A phenylalanine in a surface loop, with an alanine on one side and a histidine on the other, was the most distinctive residue of this site. The target was a pyridoxamine 5'-phosphate oxidase N-terminal domain-containing protein from unclassified Chloroflexota, and the binder was a 66-residue minibinder.

Target sequence: MSQVDRPSMPPGYGLKPPSEGHGLLSWDFLRTRMEEAHNYWLVTTSANGLPHAAPVWGLWHRDAFYFSTDPSSRKGRNIALGRQVVVHLESGDEVAIVEGRPERVQENELLDQLDALYFRKYAFHLKGTPTYRVLPAKAFAWLEADFTGSATRWRLRA

Starting binder: NKEDEKRYEKLKEVLKEYGKEVGITDEQAKEYAKEILKNAIEAKEKFGKTFSPEESAKHFIRYKYY

The two are predicted to dock like this:
């Protein structure tokens, strides 16, 4: 069951009820920013629990994030552990954060579509490279200018 | 042509500099630069877009090693 509410925060943060301030942000707010961004941050976790963060290129397509990396890269090795990752935008002023477990894309028709989109966006062909999908389990968004009145959490899957 | 040769040399330069920590050889830099340049030429022909050699080279290293 999908749920949209305020993020959980200590009481001192003063989060407003969902109907006050800007209110809960729409999924369209998240979607457009994820689609329009050029660079994304990908956060992964190593075998011994240490965080790793690297900028990545990627696509937001049909409510999922897609990216590619060599399996032997640091992030590729971390992804192979099967743990959740975080994808977020560059901005601390218009924030979008997506959490989910990456999975290898194997559908040839989807891979062809992604390759065309990725090449148009970056002049880089995904074809022949490992491509991963992050389906959001949770997502967050807010406006720095009105954090307490805009902060939004989506809980999309377990 | 002359612009493509300048782009190729710049790509090699950035790949070697940015890939120094991961041990990129001169031969690898040449191979990577050729592939990046080929894609950039194709993208310009298809979409009229010009891509930064520096950005493309840095991304390639991050894709491959980081």
């Amino acid at each position: 069951m999908s749920q949209v509410d305020r993020p959980s925060m200590p009481p001192g943060y003063g989060l407003k009820p969902p109907s006050e301030g800007h209110g809960l942000l729409s999924w369209d707010f998240l979607r457009t920013r994820m689609e329009e961004a050029h660079n994304y941050w990908l956060v992964t976790t190593s075998a011994n629990g240490l965080p790793h963060a690297a900028p990545v290129w990627g696509l937001w397509h049909r409510d999922a994030f897609y990216f590619s990396t060599d399996p032997s890269s640091r992030k590729g090795r971390n992804i192979a552990l099967g743990r959740q990752v975080v994808v977020h935008l560059e901005s601390g002023d218009e924030v979008a954060i997506v959490e989910g477990r990456p999975e290898r894309v194997q559908e040839n028709e989807l891979l062809d579509q992604l390759d065309a989109l990725y090449f148009r966006k970056y002049a880089f062909h995904l074809k022949g490279t490992p491509t991963y999908r992050v389906l959001p389990a949770k997502a967050f968004a807010w406006l720095e200018a009105d954090f307490t009145g805009s902060a939004t959490r989506w809980r999309l899957r377990a | 042509n002359k612009e493509d040769e300048k782009r190729y040399e710049k790509l090699k330069e950035v790949l070697k500099e940015y890939g120094k920590e991961v041990g990129i050889t001169d031969e690898q830099a040449k191979e990577y630069a050729k592939e990046i340049l080929k894609n950039a030429i194709e993208a310009k022909e298809k979409f009229g877009k010009t891509f930064s050699p520096e950005e493309s080279a840095k991304h390639f290293i991050r894709y491959k090693y980081y």

All structures and binding outcomes here came from computed models of the interface, and none was measured.

That phenylalanine was the target's Phe124. The binder's third helix lay against it and target Trp57, while the binder's last residues made backbone hydrogen bonds to target Asp70, Arg74 and Lys75. The second helix covered target Phe119. Each trial made replacements in the best binder so far, called the working design.

## Trial 1: position 42

When Glu42Gln was introduced, predicted binding was essentially unchanged. In the second helix, glutamine still rested on target Phe119 but lost glutamate's hydrogen bond to target His125, suggesting that this bond contributed little. The starting binder remained the working design.

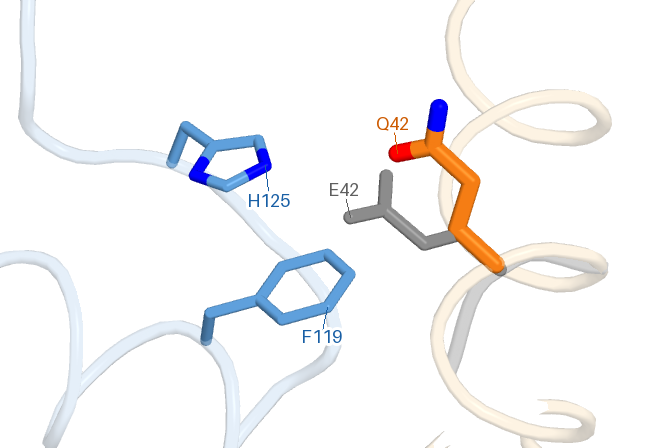
Glu42Gln near target Phe119 and His125, with the old side chain gray, the new one orange and target residues blue. The close-ups each come from a single predicted structure, whose polar contacts are dashed; the description keeps to bonds found in a majority of the models.

## Trial 2: positions 51 and 59

Phe51Met/His59Lys brought a large loss of predicted affinity and was dropped. Phe51, in the loop between the second and third helices, had lain against target Lys121, Tyr122 and Ala123. His59, in the third helix, had packed against target Trp57 and Phe124. Both rings became flexible chains, but no reliable pose emerged to show which change mattered.

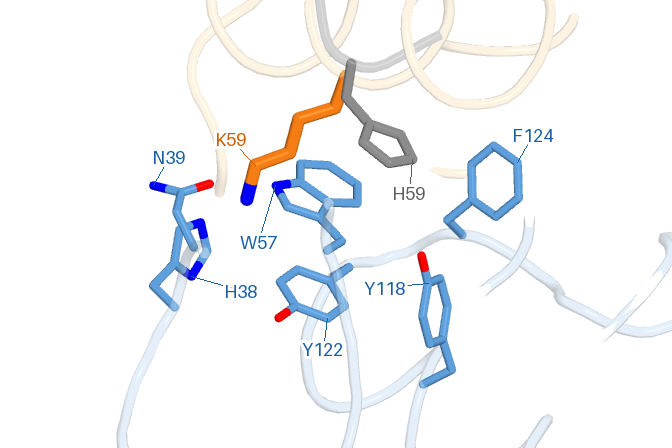
His59Lys, laid onto the earlier design's pose, near target Trp57, Tyr118 and Phe124.

## Trial 3: positions 43 and 51

Carrying Ala43Ile/Phe51Val, the modelled complex appeared less stable, and the pair was discarded. Isoleucine kept alanine's contacts with target Phe119 and Ala123, whereas the short valine reached only Ala123. Binder Lys49 gained a hydrogen bond to the backbone of target Lys121. Either extra bulk at 43 or lost packing at 51 could have been responsible.

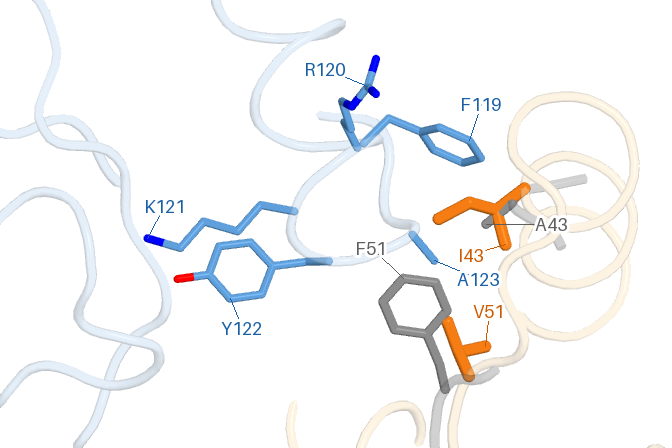
Ala43Ile/Phe51Val beside the target stretch from Phe119 to Ala123.

## Trial 4: position 60

Phe60Met left predicted binding about where it was, and was not adopted. In the third helix, phenylalanine had only grazed target Phe124, while the more pliable methionine settled against it. Binder Glu42 lost its hydrogen bond to target His125. The added contact brought no net benefit.

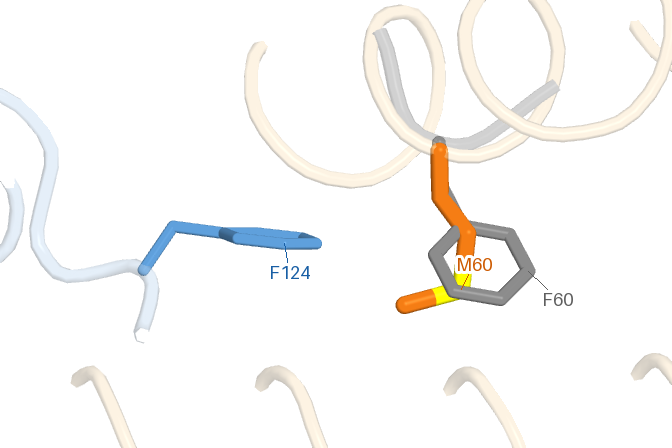
Phe60Met beside target Phe124.

## Trial 5: positions 42, 51 and 63

Glu42Lys/Phe51Met/Tyr63Val caused a large fall in predicted affinity and was rejected. Tyr63, in the third helix, had packed against target Ser68, Thr69, Asp70, Phe124 and Thr129. Valine is much shorter and less suited to a helix, but the variant also reversed the charge at 42 and removed the ring at 51. With no dependable pose, the cause stayed open.

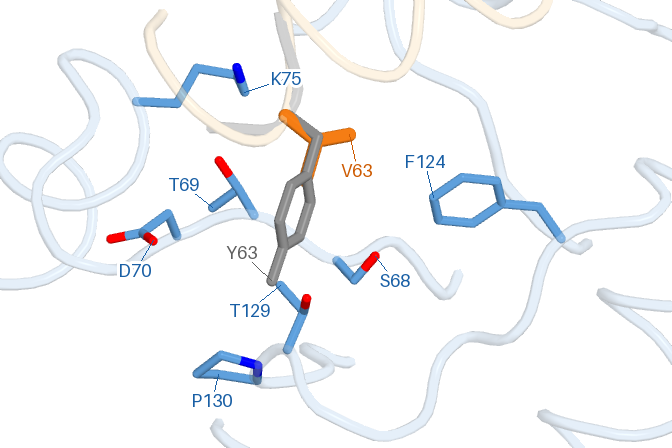
Tyr63Val among target Ser68, Thr69, Asp70, Phe124 and Thr129.

## Trial 6: positions 47 and 64

With Phe47Tyr/Lys64Ser, the modelled complex appeared less stable, and neither replacement was kept. Phe47, in the second helix, had rested on target Phe119 and Arg120, and Lys64 had formed a salt bridge with target Asp70. Adding a hydroxyl to the ring or removing the charge could each have been costly, though the pose was too uncertain to tell.

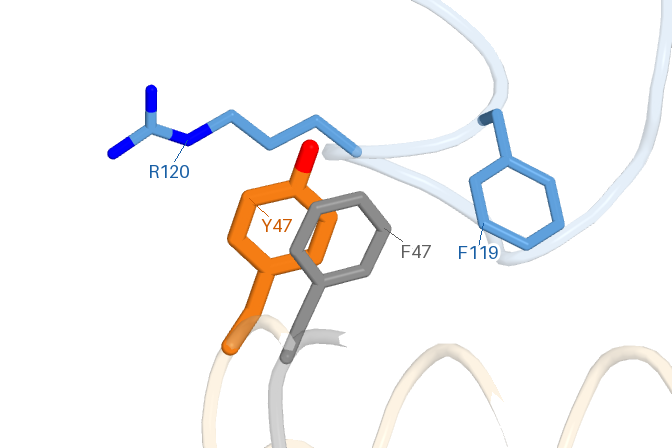
Phe47Tyr beside target Phe119 and Arg120.

## Trial 7: position 63

When Tyr63Met was introduced, predicted binding held level, so the working design stood. Methionine gave up packing on target Ser68 and Asp70 but kept Thr69, Phe124 and Thr129, along with the backbone hydrogen bonds. Binder His59 gained a hydrogen bond to target Tyr118. A long, flexible chain could apparently substitute for the ring.

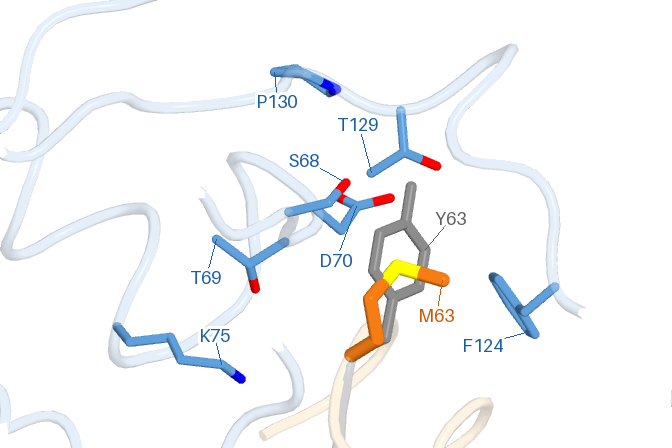
Tyr63Met among target Ser68, Thr69, Asp70, Phe124 and Thr129.

## Trial 8: position 66

Tyr66Ala lowered predicted affinity and was set aside. The terminal tyrosine had bonded through its backbone to target Arg74 and Lys75, which alanine scarcely reached. Binder Ile36 and Ser56 moved against target Phe124, while binder Glu42 and Glu55 lost their bonds to target His125 and His38. Alanine has the same backbone atoms, so the larger side chain may have helped hold them in place.

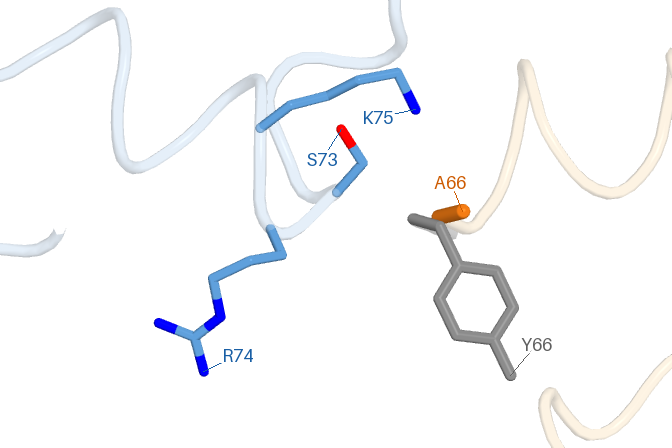
Tyr66Ala near target Ser73, Arg74 and Lys75.

## Trial 9: positions 59 and 63

Carrying His59Ile/Tyr63Met, the complex appeared far less stable in prediction, had no reliable pose, and was abandoned. Met63 alone had been tolerated, which pointed to Ile59 or the combination. Isoleucine offers neither histidine's flat face for target Trp57 and Phe124 nor its ability to form side-chain hydrogen bonds.

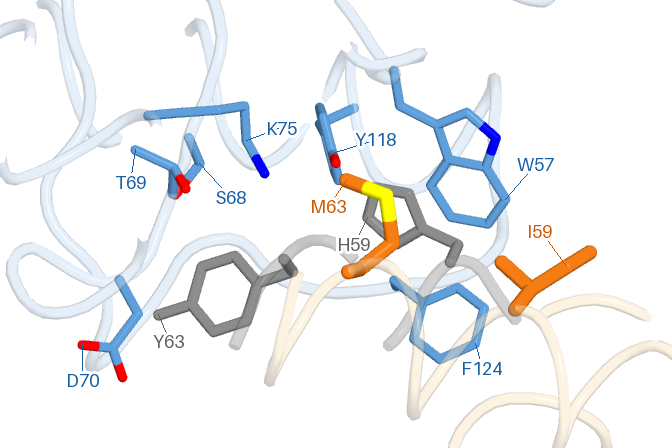
His59Ile/Tyr63Met near target Trp57, Thr69, Tyr118 and Phe124.

## Trial 10: positions 40 and 63

When Ala40Phe/Tyr63Arg was introduced, predicted binding improved, and this became the working design. Ala40, in the second helix, had made no lasting contact, whereas phenylalanine reached target Ala123. Arg63 packed less widely than tyrosine but hydrogen-bonded to target Ser68 and the His125 backbone, and binder His59 bonded to target Tyr118.

The gain came despite losing the Lys64 salt bridge, Glu42's hydrogen bond and Ala43's contact with target Ala123. Arginine's long chain and donor-rich tip plausibly suited this polar patch, although Phe40 may equally have contributed.

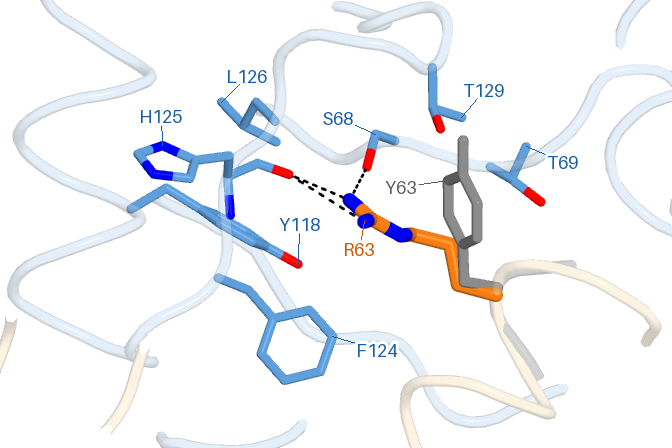
Tyr63Arg near target Ser68, Thr69, Phe124 and His125.

## Trial 11: position 43

Ala43Asn reduced predicted affinity and was not retained. Asparagine still touched target Phe119 and added a hydrogen bond to target His125, while binder Arg63 bonded to the backbone of target Leu126. However, binder Asn39 and Glu42 came off Phe119, and binder Lys49 lost its bond to the backbone of target Arg120. The larger side chain probably displaced the helix.

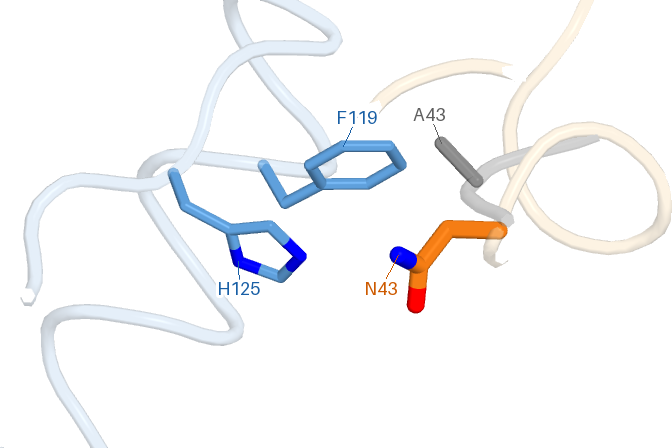
Ala43Asn near target Phe119 and His125, with the old binder laid onto the new pose.

## Trial 12: positions 49 and 64

With Lys49Gln/Lys64Arg, the modelled complex appeared less stable, and the pair was dropped. Glutamine removed a positive charge from the binder loop near target Arg120, but also lost the hydrogen bond to that residue's backbone. Arg64, like the lysine before it, only brushed target Asp70. Binder Arg63 traded its bond to target Ser68 for bonds to Leu126 and Thr129. These shifts singled out neither replacement.

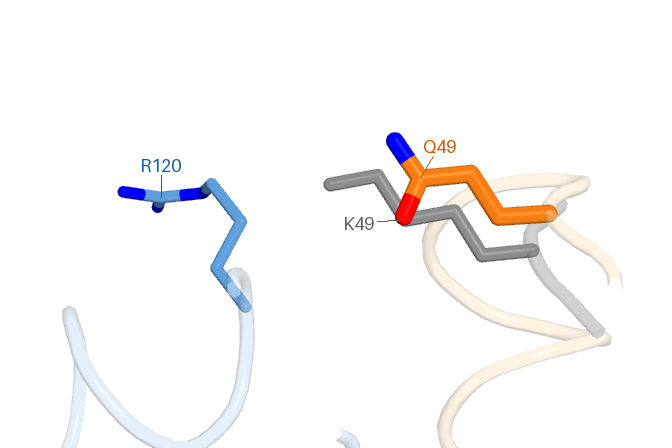
Lys49Gln beside target Arg120.

## Trial 13: position 43

When Ala43Glu was introduced, predicted binding weakened, so alanine stayed. Glutamate touched target Phe119, but binder Asn39 and Glu42 again left that ring, and binder Phe40 left target Ala123. Together with the asparagine and isoleucine variants, this suggested that a small side chain let the helix sit close.

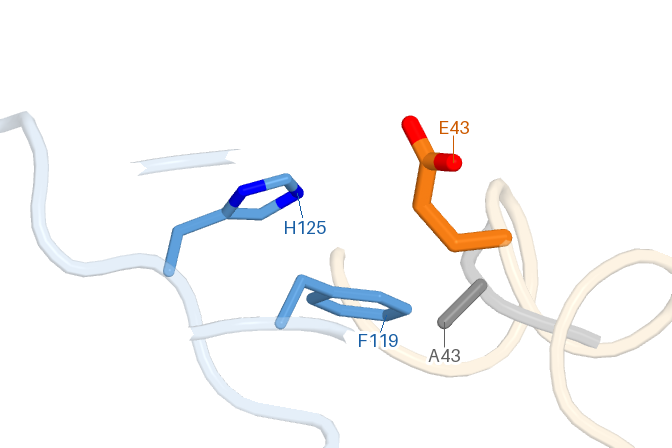
Ala43Glu near target Phe119 and His125, with the old binder laid onto the new pose.

## Trial 14: positions 47, 51 and 63

Phe47Tyr/Phe51Tyr/Arg63Pro produced a large loss of predicted affinity and was discarded without a trustworthy pose. Proline disrupts helices and lacks the backbone NH and donor tip that arginine offered around target Ser68 and Asp70. That made it a reasonable suspect, but the hydroxyls added at 47 and 51 could not be cleared.

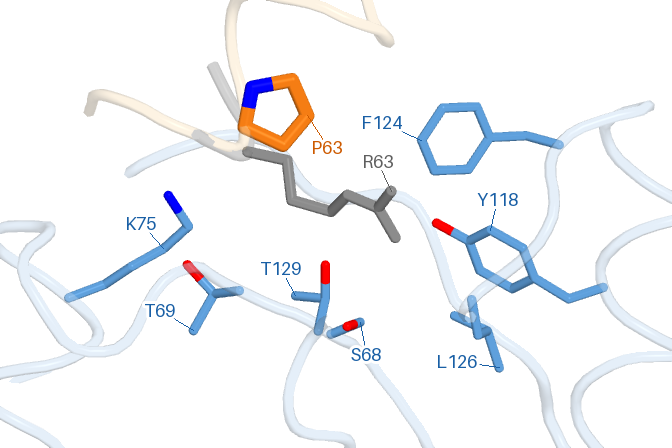
Arg63Pro near target Ser68, Thr69, Phe124 and Thr129.

## Trial 15: positions 47 and 59

Carrying Phe47Tyr/His59Ile, the modelled complex appeared far less stable and was rejected. Its pose was unresolved. Isoleucine could not have preserved His59's hydrogen bond to target Tyr118, and tyrosine added polarity to the ring that had faced target Phe119. Both had appeared in earlier losses, though never alone.

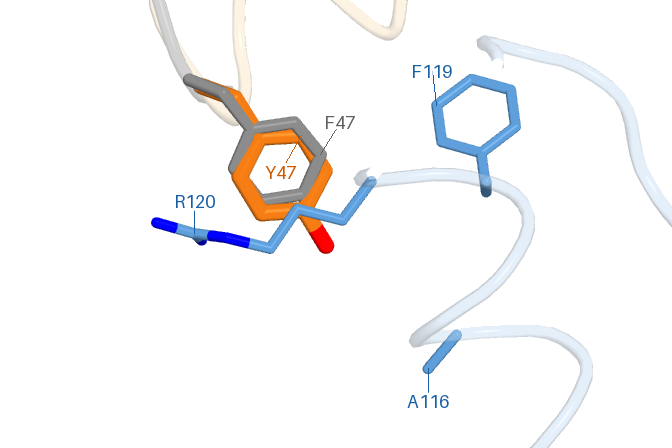
Phe47Tyr near target Ala116, Phe119 and Arg120.

## Trial 16: positions 42, 55 and 56

When Glu42Asp/Glu55Gln/Ser56Ala was introduced, predicted binding weakened sharply, and the variant was dropped. Asp42 stayed on target Phe119. In the third helix, Gln55 lost glutamate's hydrogen bond to target His38 and its packing on His38 and Trp57, while Ala56 drew back from target Phe124. Loosening this stretch was the likeliest explanation, though no replacement was isolated.

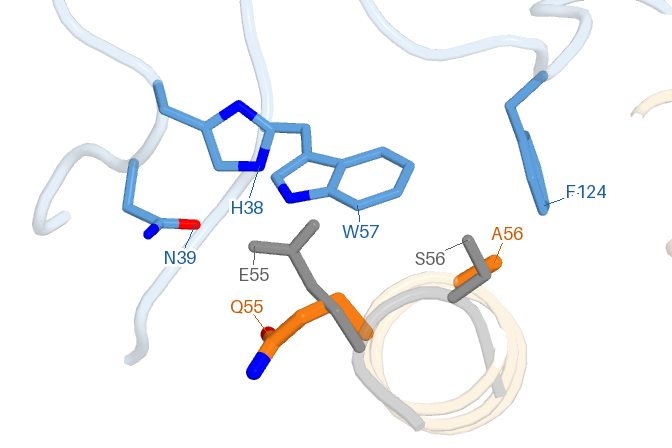
Glu55Gln/Ser56Ala near target His38, Trp57 and Phe124.

## Trial 17: position 51

Phe51Glu gave a gain in predicted affinity and entered the working design. The side chain left target Lys121, Tyr122 and Ala123 to pack on Trp57 and hydrogen-bond to His38. Binder Asn39 gained contact with target Phe124, and both it and Glu42 bonded to target His125, although binder His59 came off Phe124. Binder Lys49 also no longer crowded the like charge of target Arg120. A flexible chain able to reach His38 seemed to suit this setting.

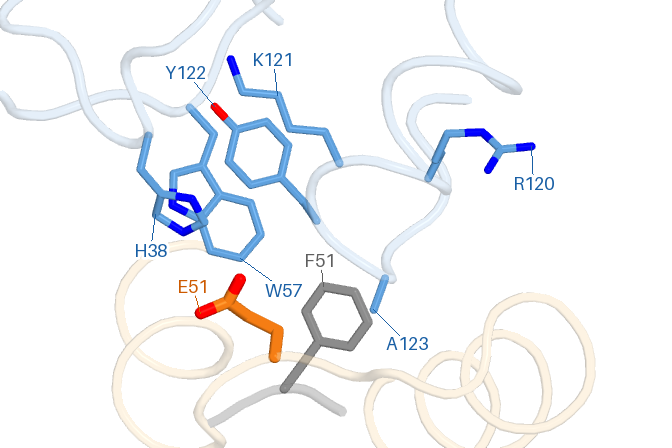
Phe51Glu near target His38, Trp57, Lys121, Tyr122 and Ala123.

## Trial 18: positions 51, 62 and 64

With Glu51Trp/Arg62Trp/Lys64Thr, the modelled complex appeared far less stable, so the working design was unchanged. Glu51 had bonded to target His38, Arg62 had packed on and bonded to target Pro55, and Lys64 had made only glancing contact. The bulky tryptophans may not have fitted, but no credible pose was available to confirm it.

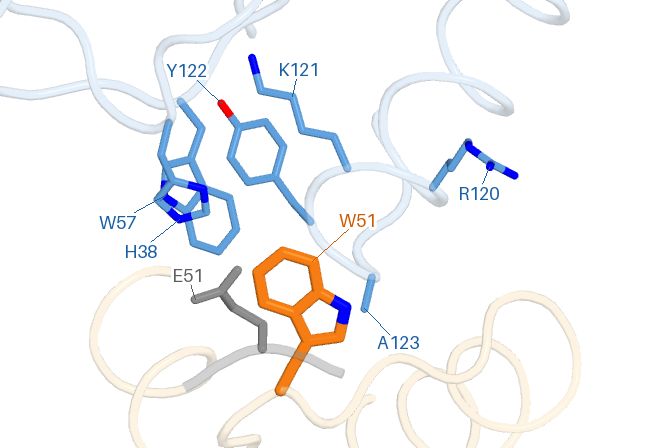
Glu51Trp near target His38, Trp57 and Tyr122.

## Trial 19: positions 39, 51 and 56

When Asn39Met/Glu51Met/Ser56Thr was introduced, predicted binding improved, and all were carried forward. Binder Met39 packed on target Phe124 and His125, giving up asparagine's hydrogen bond and its contact with Phe119. Met51 exchanged glutamate's contacts for packing on target His38 and Tyr122. Thr56, a methyl larger than serine, met target Trp57 and Phe124, and binder Glu55 and His59 regained packing on these rings.

Fuller nonpolar coverage of the aromatic patch probably explained the gain, with the credit shared. Met51 had also appeared in heavy losses, so its effect likely depended on the accompanying replacements.

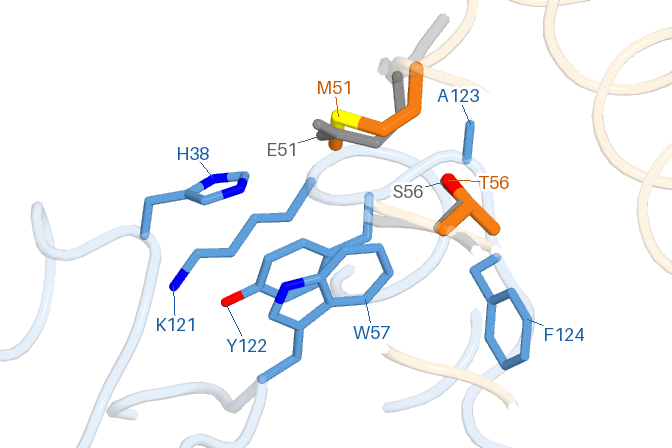
Glu51Met/Ser56Thr near target His38, Trp57, Tyr122 and Phe124.

## The final design

The best design overall came from trial 19 and carried Asn39Met/Ala40Phe/Phe51Met/Ser56Thr/Tyr63Arg. Its modelled interface was confident, and it was predicted to bind far better than the start.

Final binder: NKEDEKRYEKLKEVLKEYGKEVGITDEQAKEYAKEILKMFIEAKEKFGKTMSPEETAKHFIRRKYY

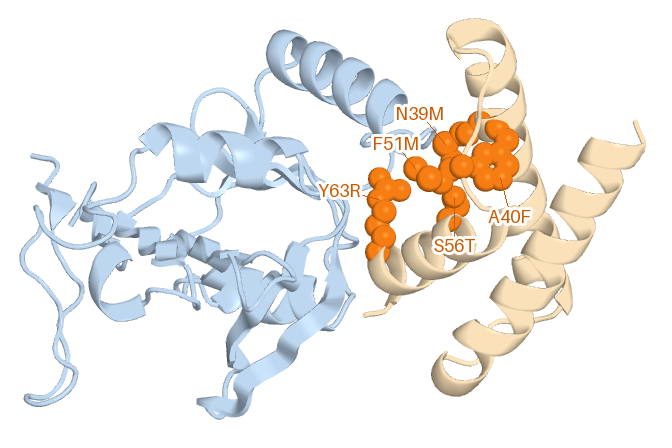
The final complex, with the target pale blue, the binder pale orange and side chains that differ from the start as orange spheres.

## What the target wants

The predictions favored surrounding target Phe124 with binder Met39, Thr56, His59, Phe60 and Arg63, with Thr56 and His59 also covering target Trp57. Near target His38, they favored Glu55 and a flexible side chain at 51, either glutamate or, in the final setting, methionine. Position 63 suited a long chain, and the final arginine bonded to target Ser68, Thr129 and the Leu126 backbone.

Against target Phe119, the models preferred a small Ala43, with Phe47 alongside. At the binder's end, they favored keeping Tyr66 and the backbone bonds to target Asp70, Arg74 and Lys75. Positions 42 and 60 tolerated conservative changes, and Phe40 had no steady contact in the final model.

The clearest things to avoid were enlarging residue 43 and trimming residue 66. Replacing His59, putting tyrosine at 47, placing valine or proline at 63, using tryptophan at 51 and 62, and weakening contacts at 55 and 56 also accompanied predicted losses, but only in combination with other replacements.